User: What is the target, and where does the binder sit?

Model: It is a SnoaL-like polyketide cyclase from Planctomycetaceae. The site combines a largely hydrophobic pocket between helices and strands with loops carrying several acidic residues.

User: Here is the target: MGNTQTATSFMQMVTAGNIQQAYDEYVSDNFIHHNIYYPGDREALLTAMIENHEQFPSKILDIKRTISENDLVMVHSLIKLDTEHDGVAAVHIFRFENDQIAELWDMTQAIDLDSPNENGLI

And the starting minibinder, 73 residues long: SEEEKKVKEFMKKVAEEAVKIMKENPGLTVKEAGEMALEKLRDEGYEEYLELPKKNPKARYYFMEALAKYILV

In silico complex, binder last:
Amino acid sequence: MGNTQTATSFMQMVTAGNIQQAYDEYVSDNFIHHNIYYPGDREALLTAMIENHEQFPSKILDIKRTISENDLVMVHSLIKLDTEHDGVAAVHIFRFENDQIAELWDMTQAIDLDSPNENGLI
Amino acid sequence: SEEEKKVKEFMKKVAEEAVKIMKENPGLTVKEAGEMALEKLRDEGYEEYLELPKKNPKARYYFMEALAKYILV
Repeated sequence: MGNTQTATSFMQMVTAGNIQQAYDEYVSDNFIHHNIYYPGDREALLTAMIENHEQFPSKILDIKRTISENDLVMVHSLIKLDTEHDGVAAVHIFRFENDQIAELWDMTQAIDLDSPNENGLI
Repeated sequence: SEEEKKVKEFMKKVAEEAVKIMKENPGLTVKEAGEMALEKLRDEGYEEYLELPKKNPKARYYFMEALAKYILV
């Protein structure tokens, strides 16, 4: 399984609620992350993702495209909290070491349905 | 504008209240919880604020933007 497929499989498994399994399968013991709302260690984000799924169990993930370069994979997605949320455009950048996820940067921008841009945010 | 800031802050408050309601009522959508949040805020003395979203086409966006920080995948 290549790094791109590992990144997309990880995101799909977490969205489906299989968070512990996704971490066990794909995430390095030395994993760090850059989400500003949580401590930057592996266990903090694992716990946060489990709690987030419990509160929002019906999130929708629609992966639009991926890019890879060396040990980096970028995943560009539409994510909604549920079917009635307008959603966000999200970018997840994964850095790999030894075929496992070692580092994550994530960024979002909220969708504005009143935007003058007919092409949309994503 | 000062009115725009007031709408933005109110919709942020609505969004935070909606999240609290969702924690207490599993299975609600963001729309259902948002509607309940507006009713709760009306009962808590924010009745005069309920017309602000109707006058500002960005109110929906401010609500949805305030919810975006809860996106975690």

What is the evidence for each outcome?

Model: All structures and effects on binding described here are computed, and none is measured in a laboratory.

User: What does V19->A + M64->Q + A68->L do to the binder?

Model: Predicted binding is improved, making this the running best. In helix 4, A68 hardly reaches the target, whereas leucine lies against its V88, T108, Q109 and A110. Q64 hydrogen-bonds to target H85, where methionine only packs, and A19 in helix 1 keeps a backbone hydrogen bond to target Q55. Either helix 4 replacement could explain the gain.

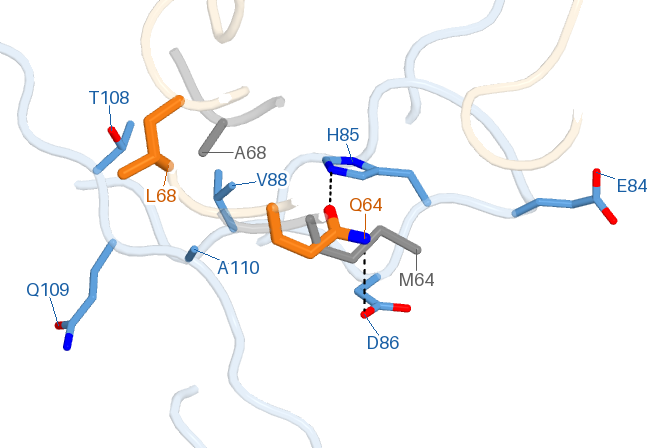
M64->Q + A68->L near target H85, V88 and T108, with old side chains gray, new ones orange and target residues blue. Dashes in these pictures mark polar contacts in a single prediction; the discussion ignores those that don't recur across predictions.

User: And T29->S + R60->Q + Q64->M?

Model: This is a predicted loss. In a binder loop, S29 keeps the hydrogen bond to target E84 but loses threonine's packing. Helix 4 gives up R60's salt bridge to target D86 and Q64's hydrogen bond to target H85, which suggests these polar pairings are useful.

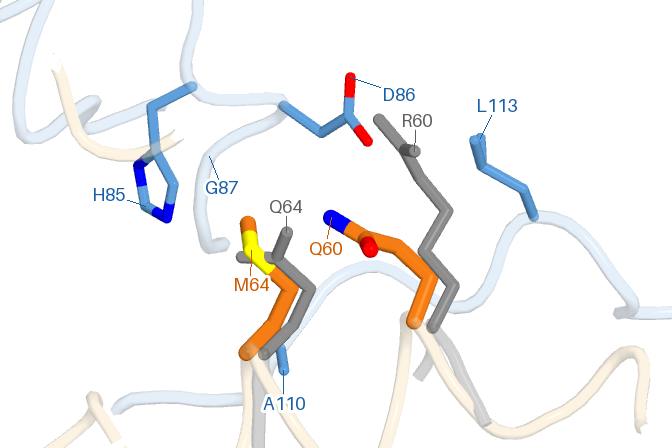
Q64->M + R60->Q beside target H85, D86 and G87.

User: What about V30->I + K31->E + R60->Y?

Model: Predicted binding is greatly reduced. In helix 2, I30 loses valine's contact with target L81, and E31 puts a negative charge beside target E84, probably repelling it. Y60 offers target D86 a hydrogen bond in place of a salt bridge.

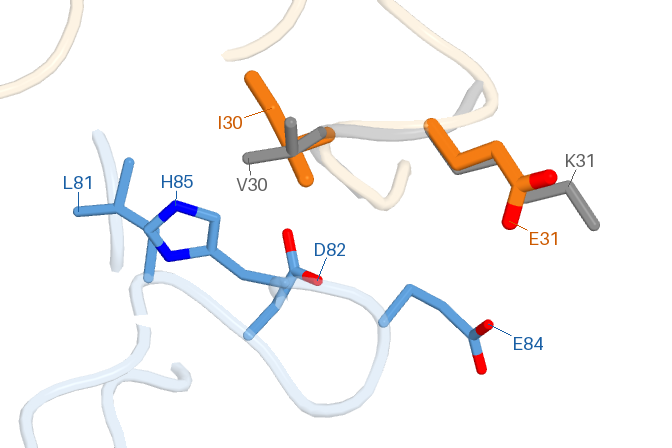
V30->I + K31->E near target L81, D82 and E84.

User: How does V7->L + M22->A + K58->R + I71->A fare?

Model: It brings a predicted gain and becomes the running best. In the binder's tail, A71 keeps target V88 but gives up I79, L81 and T108. A22 still touches target F56, R58 preserves the salt bridge to target D112, and position 7 stays off the interface. Binder K23 now reaches target E51 and E54. Smaller side chains may let helix 1 settle differently, though no replacement is isolated.

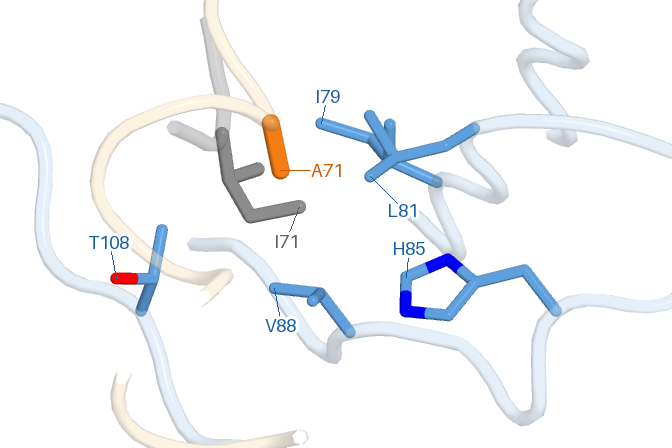
I71->A among target I79, L81 and V88.

User: What happens with K31->H + R60->K + L68->F?

Model: A large predicted loss follows. H31, like lysine, only grazes target E84, and K60 retains the bridge to target D86. F68 leaves target Q109 and A110 and meets Y37, so the ring may fit this strand surface less well than leucine.

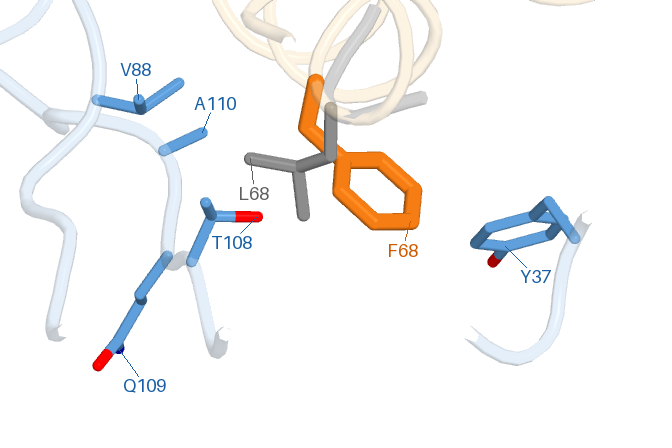
L68->F with target Y37, V88, T108 and A110.

User: And A19->S + T29->Y + K31->Y + R60->Y?

Model: Predicted binding is sharply reduced. Y29 and Y31 both rest against target E84, but S19 slips away from target F56, Y60 cannot form the salt bridge to target D86, and binder K23 loses target E54. Aromatic bulk along the acidic loop apparently does not compensate.

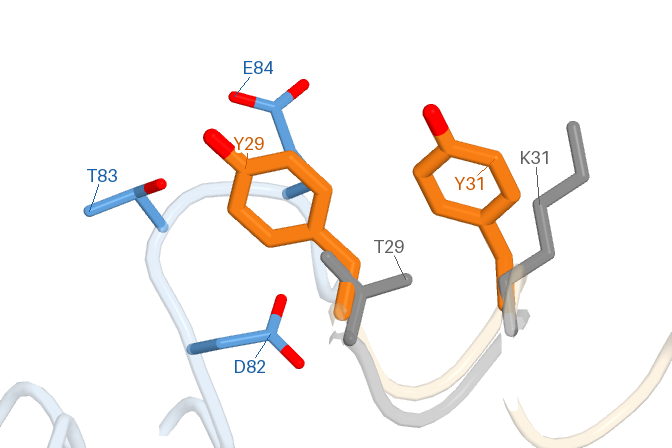
T29->Y + K31->Y beside target D82, T83 and E84.

User: What of T29->S + R58->K + L68->A + A71->I?

Model: The predicted loss is large. I71 regains target I79 and L81, and K58 still pairs with target D112. However, A68 surrenders leucine's strand packing and S29 loses threonine's packing on the acidic loop, both plausible costs.

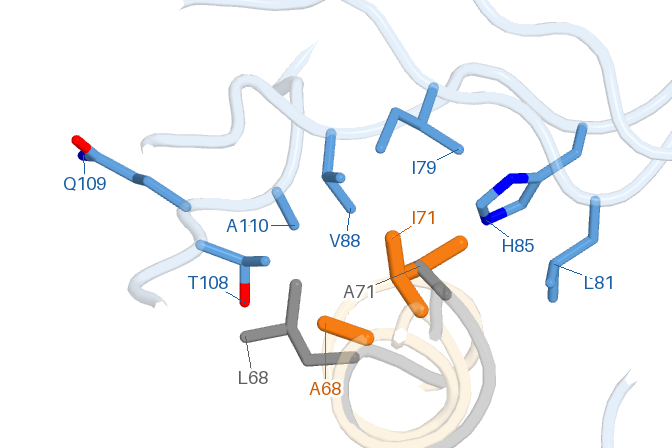
A71->I + L68->A near target I79, V88 and T108.

User: How about A22->M + T29->S + L68->A + V73->I?

Model: Predicted binding is much reduced. The terminal I73 adds contact with target T15, and M22 stays on target F56. As in the previous variant, shortening positions 29 and 68 removes packing, which may outweigh the extra reach into the pocket.

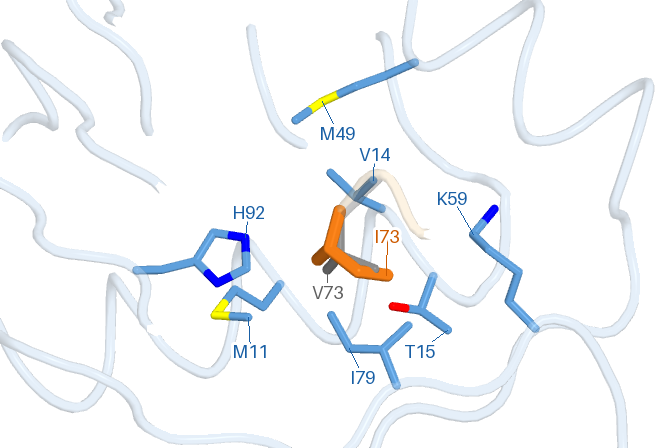
V73->I among target M11, T15, I79 and H92.

User: What does R60->E + K69->H + L72->E do?

Model: It causes a large predicted loss. The tail's L72 normally nestles among target Y38, L45, A48, M49 and N52. Glutamate instead finds hydrogen bonds to target N35 and T108, but lies near the like-charged D106, probably a poor trade for hydrophobic burial. E60 also loses target D86, and H69 loses target Y38.

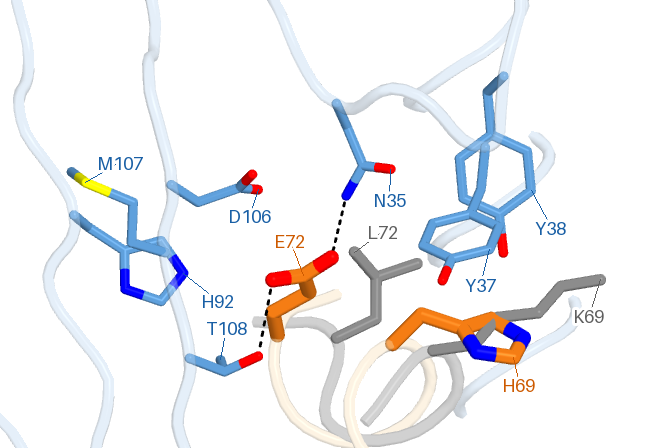
L72->E + K69->H near target N35, Y37, Y38 and D106.

User: And T29->H + P57->L + R58->M + E65->D?

Model: Predicted binding is reduced. H29 packs as threonine does but lacks its hydrogen bond to target E84. Uncharged M58 loses target D112, and binder R60's bridge to target D86 also disappears. Positions 57 and 65 have little contact to lose, so the missing polar links are the likelier cause.

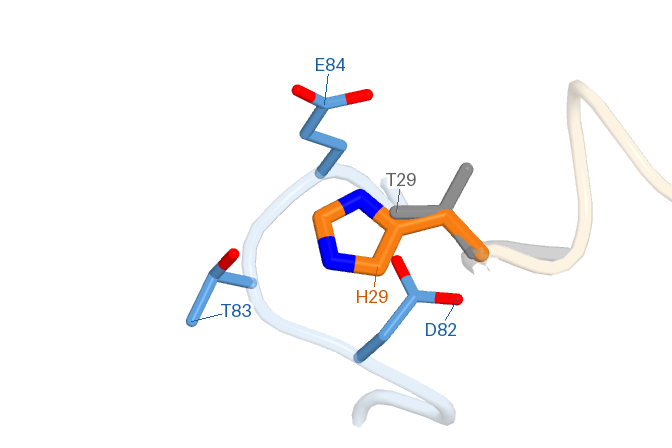
T29->H beside target D82, T83 and E84.

User: What comes of A19->T + P57->A + L72->S?

Model: Predicted binding is strongly reduced. S72 hydrogen-bonds to target N35 but abandons leucine's hydrophobic contacts, again suggesting that a polar group is a poor substitute here. T19 loses target F56, while A57, in a loop, picks up target D114.

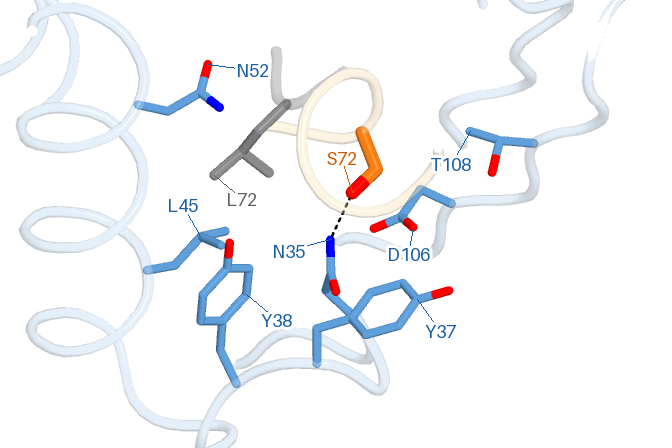
L72->S with target N35, Y38, L45 and N52.

User: How does A22->M + T29->S + A71->I compare?

Model: It shows a large predicted loss. I71 touches more of the target, adding I79, L81 and T108, and M22 keeps target F56. Yet S29 packs less, and binder A19 and K23 lose contacts with target F56, E51 and E54. Bulk at 22 and 71 may shift helix 1, though the serine could also be responsible.

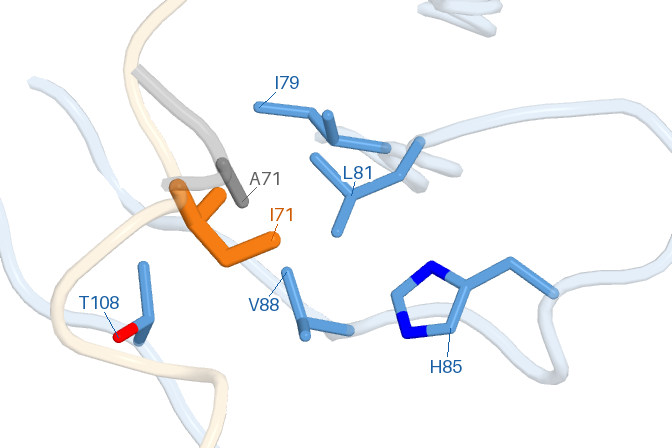
A71->I among target I79, L81, V88 and T108.

User: And V30->N + R60->N + Y61->F + V73->I?

Model: Predicted binding is greatly reduced. The variant cannot be placed reliably, so its contacts offer no explanation. In the running best, V30 lies against target F56, L81 and H85, and R60 pairs with target D86. Asparagine would plausibly serve neither role well.

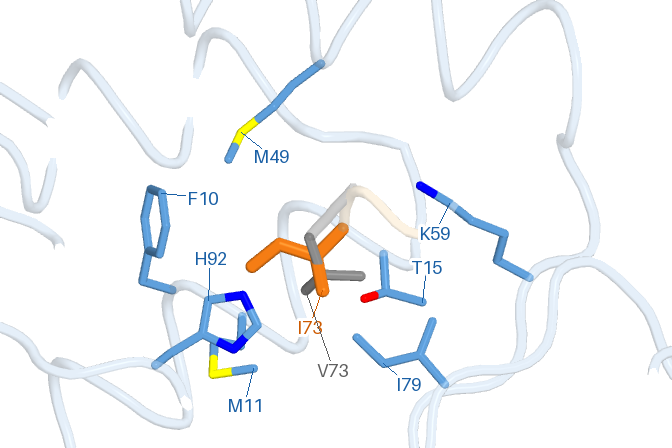
V73->I near target M11, I79 and H92.

User: What about R58->W + L72->S + V73->D?

Model: The result is a large predicted loss. D73 leaves target M11, I79 and H92 for M49, N52 and a salt bridge with K59. S72 turns to target N35, and W58 loses target D112. New polar bonds seem unable to replace the tail's hydrophobic packing.

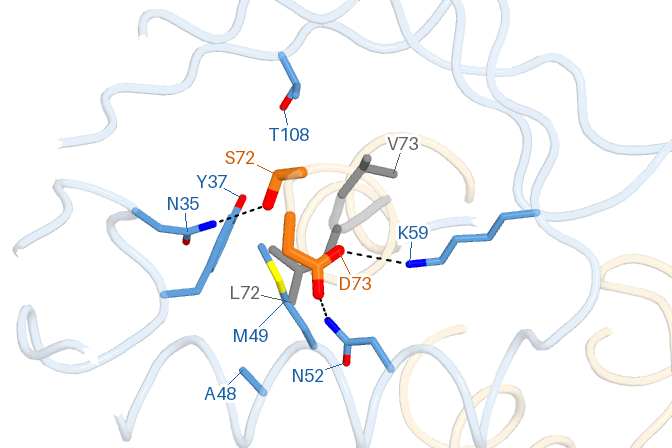
V73->D + L72->S with target N35, M49, N52 and K59.

User: What does L50->A + P53->V + Y61->Q do?

Model: Predicted binding is improved, and this variant becomes the running best. In helix 4, tyrosine's packing along target A110 to D112 gives way to a glutamine hydrogen bond with the I111 backbone, with D112 contact retained. Positions 50 and 53 in helix 3 make no lasting target contact but might affect the binder's fold, so the credit is uncertain.

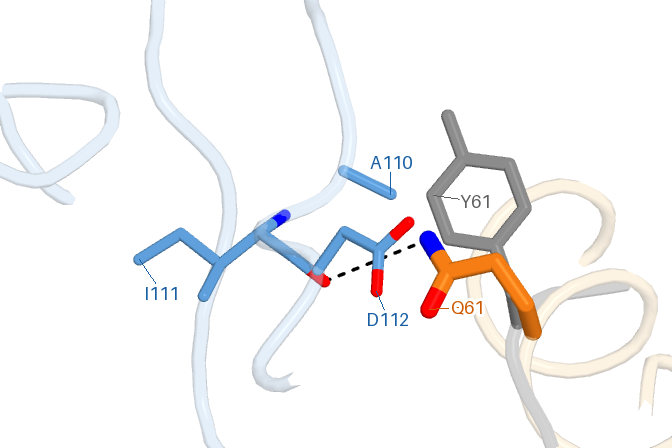
Y61->Q beside target A110, I111 and D112.

User: And A19->P + K23->N + K69->F?

Model: A large loss is predicted, with no dependable placement to interpret. Proline may distort helix 1 where A19 meets target Q55 and F56, and asparagine cannot keep K23's salt bridge to target E54. How F69 would meet target Y37 and Y38 is unclear.

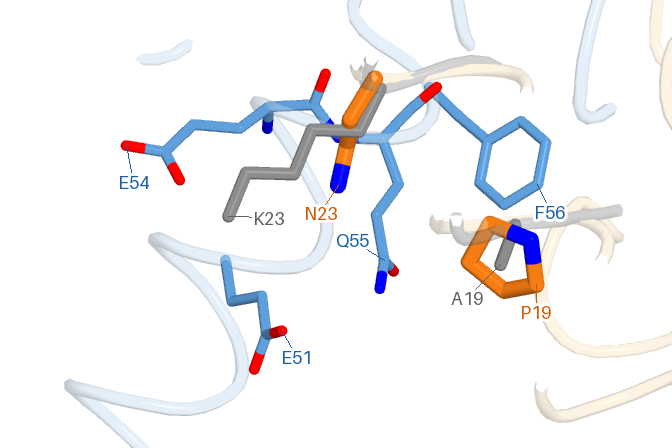
K23->N + A19->P, laid onto the earlier design's pose, near target E54, Q55 and F56.

User: How about Q61->Y + Q64->E + L68->V?

Model: Predicted binding is essentially unchanged, so the running best stays. V68 covers the same target residues as leucine, E64 keeps the hydrogen bond to target H85, and Y61 trades the bond to target I111 for packing. These replacements appear tolerated, although opposing effects could cancel.

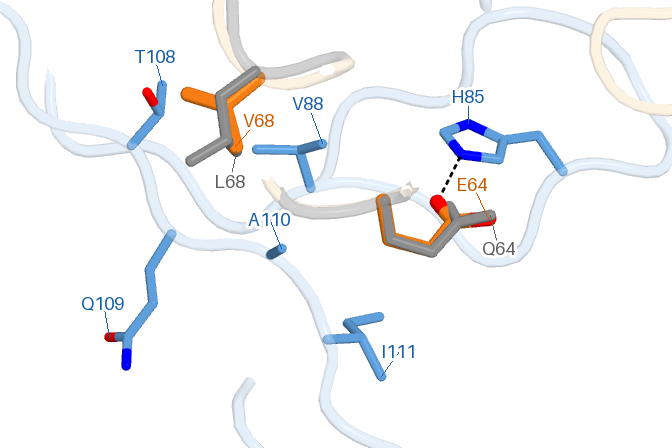
L68->V + Q64->E near target H85, V88 and T108.

User: What happens with K23->N + L67->K + K69->W?

Model: Predicted binding is sharply reduced, and the binder's position is too uncertain to read contacts. Possible causes include losing K23's pairing with target E54, putting a charge where L67 meets target L81, and crowding target Y37 and Y38 with tryptophan.

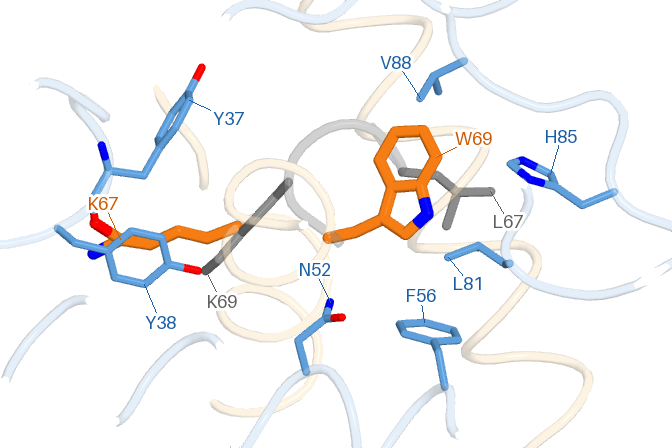
K69->W + L67->K with target Y37, Y38 and L81.

User: And A19->G + Q61->H + L68->Y + A71->S?

Model: This gives a large predicted loss. Y68 leaves the target's strands to hydrogen-bond with its Y37, echoing the shift seen with phenylalanine. H61 loses the bond to target I111, G19 loses packing against target F56, and S71 puts a hydroxyl by the target's hydrophobic I79 and V88. Any of these may contribute.

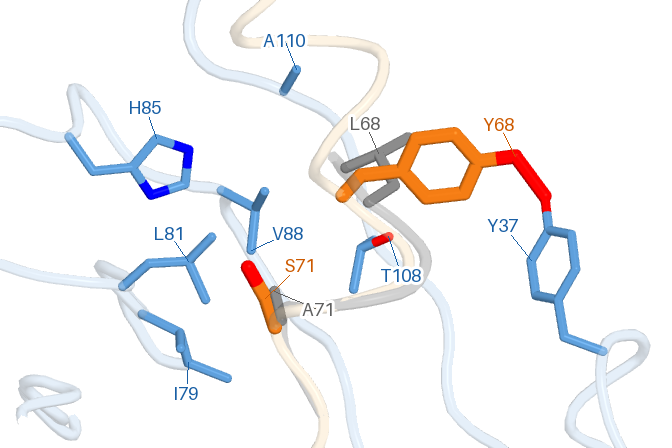
L68->Y + A71->S near target Y37, I79 and V88.

User: Which design is best overall?

Model: It combines V19->A + M64->Q + A68->L, then V7->L + M22->A + K58->R + I71->A, then L50->A + P53->V + Y61->Q. Predicted binding is greatly improved over the start, and the interface is modelled with confidence.

Its sequence is: SEEEKKLKEFMKKVAEEAAKIAKENPGLTVKEAGEMALEKLRDEGYEEYAELVKKNPRARQYFQEALLKYALV

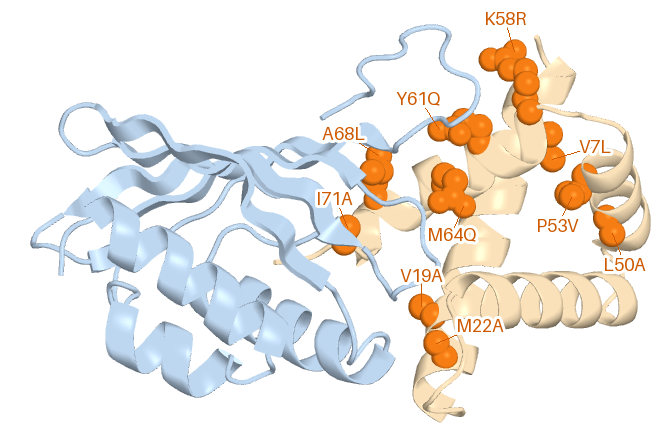
The final complex, with the target pale blue, the binder pale orange and side chains that differ from the start as orange spheres.

User: What does this target want from a binder?

Model: Replacements come in groups, so each preference is an inference. The predictions favor a hydrophobic tail, with L72 against target Y38, A48 and M49, and V73 against target M11 and I79. They favor leucine or valine at binder position 68 over target V88 and T108, and nonpolar V30 and L67 by target L81. Alanine suits binder positions 19, 22 and 71.

Around that core, they favor matched polar partners: binder K23 with target E54, R60 with target D86, Q64 or E64 with target H85, and Q61 with the backbone of target I111, although tyrosine also appears workable at 61.

They disfavor polar replacements at binder positions 72 and 73, alanine or an aromatic ring at 68, an acid at 31, and giving up T29 or R60. Touching more of the target does not by itself bring a predicted gain.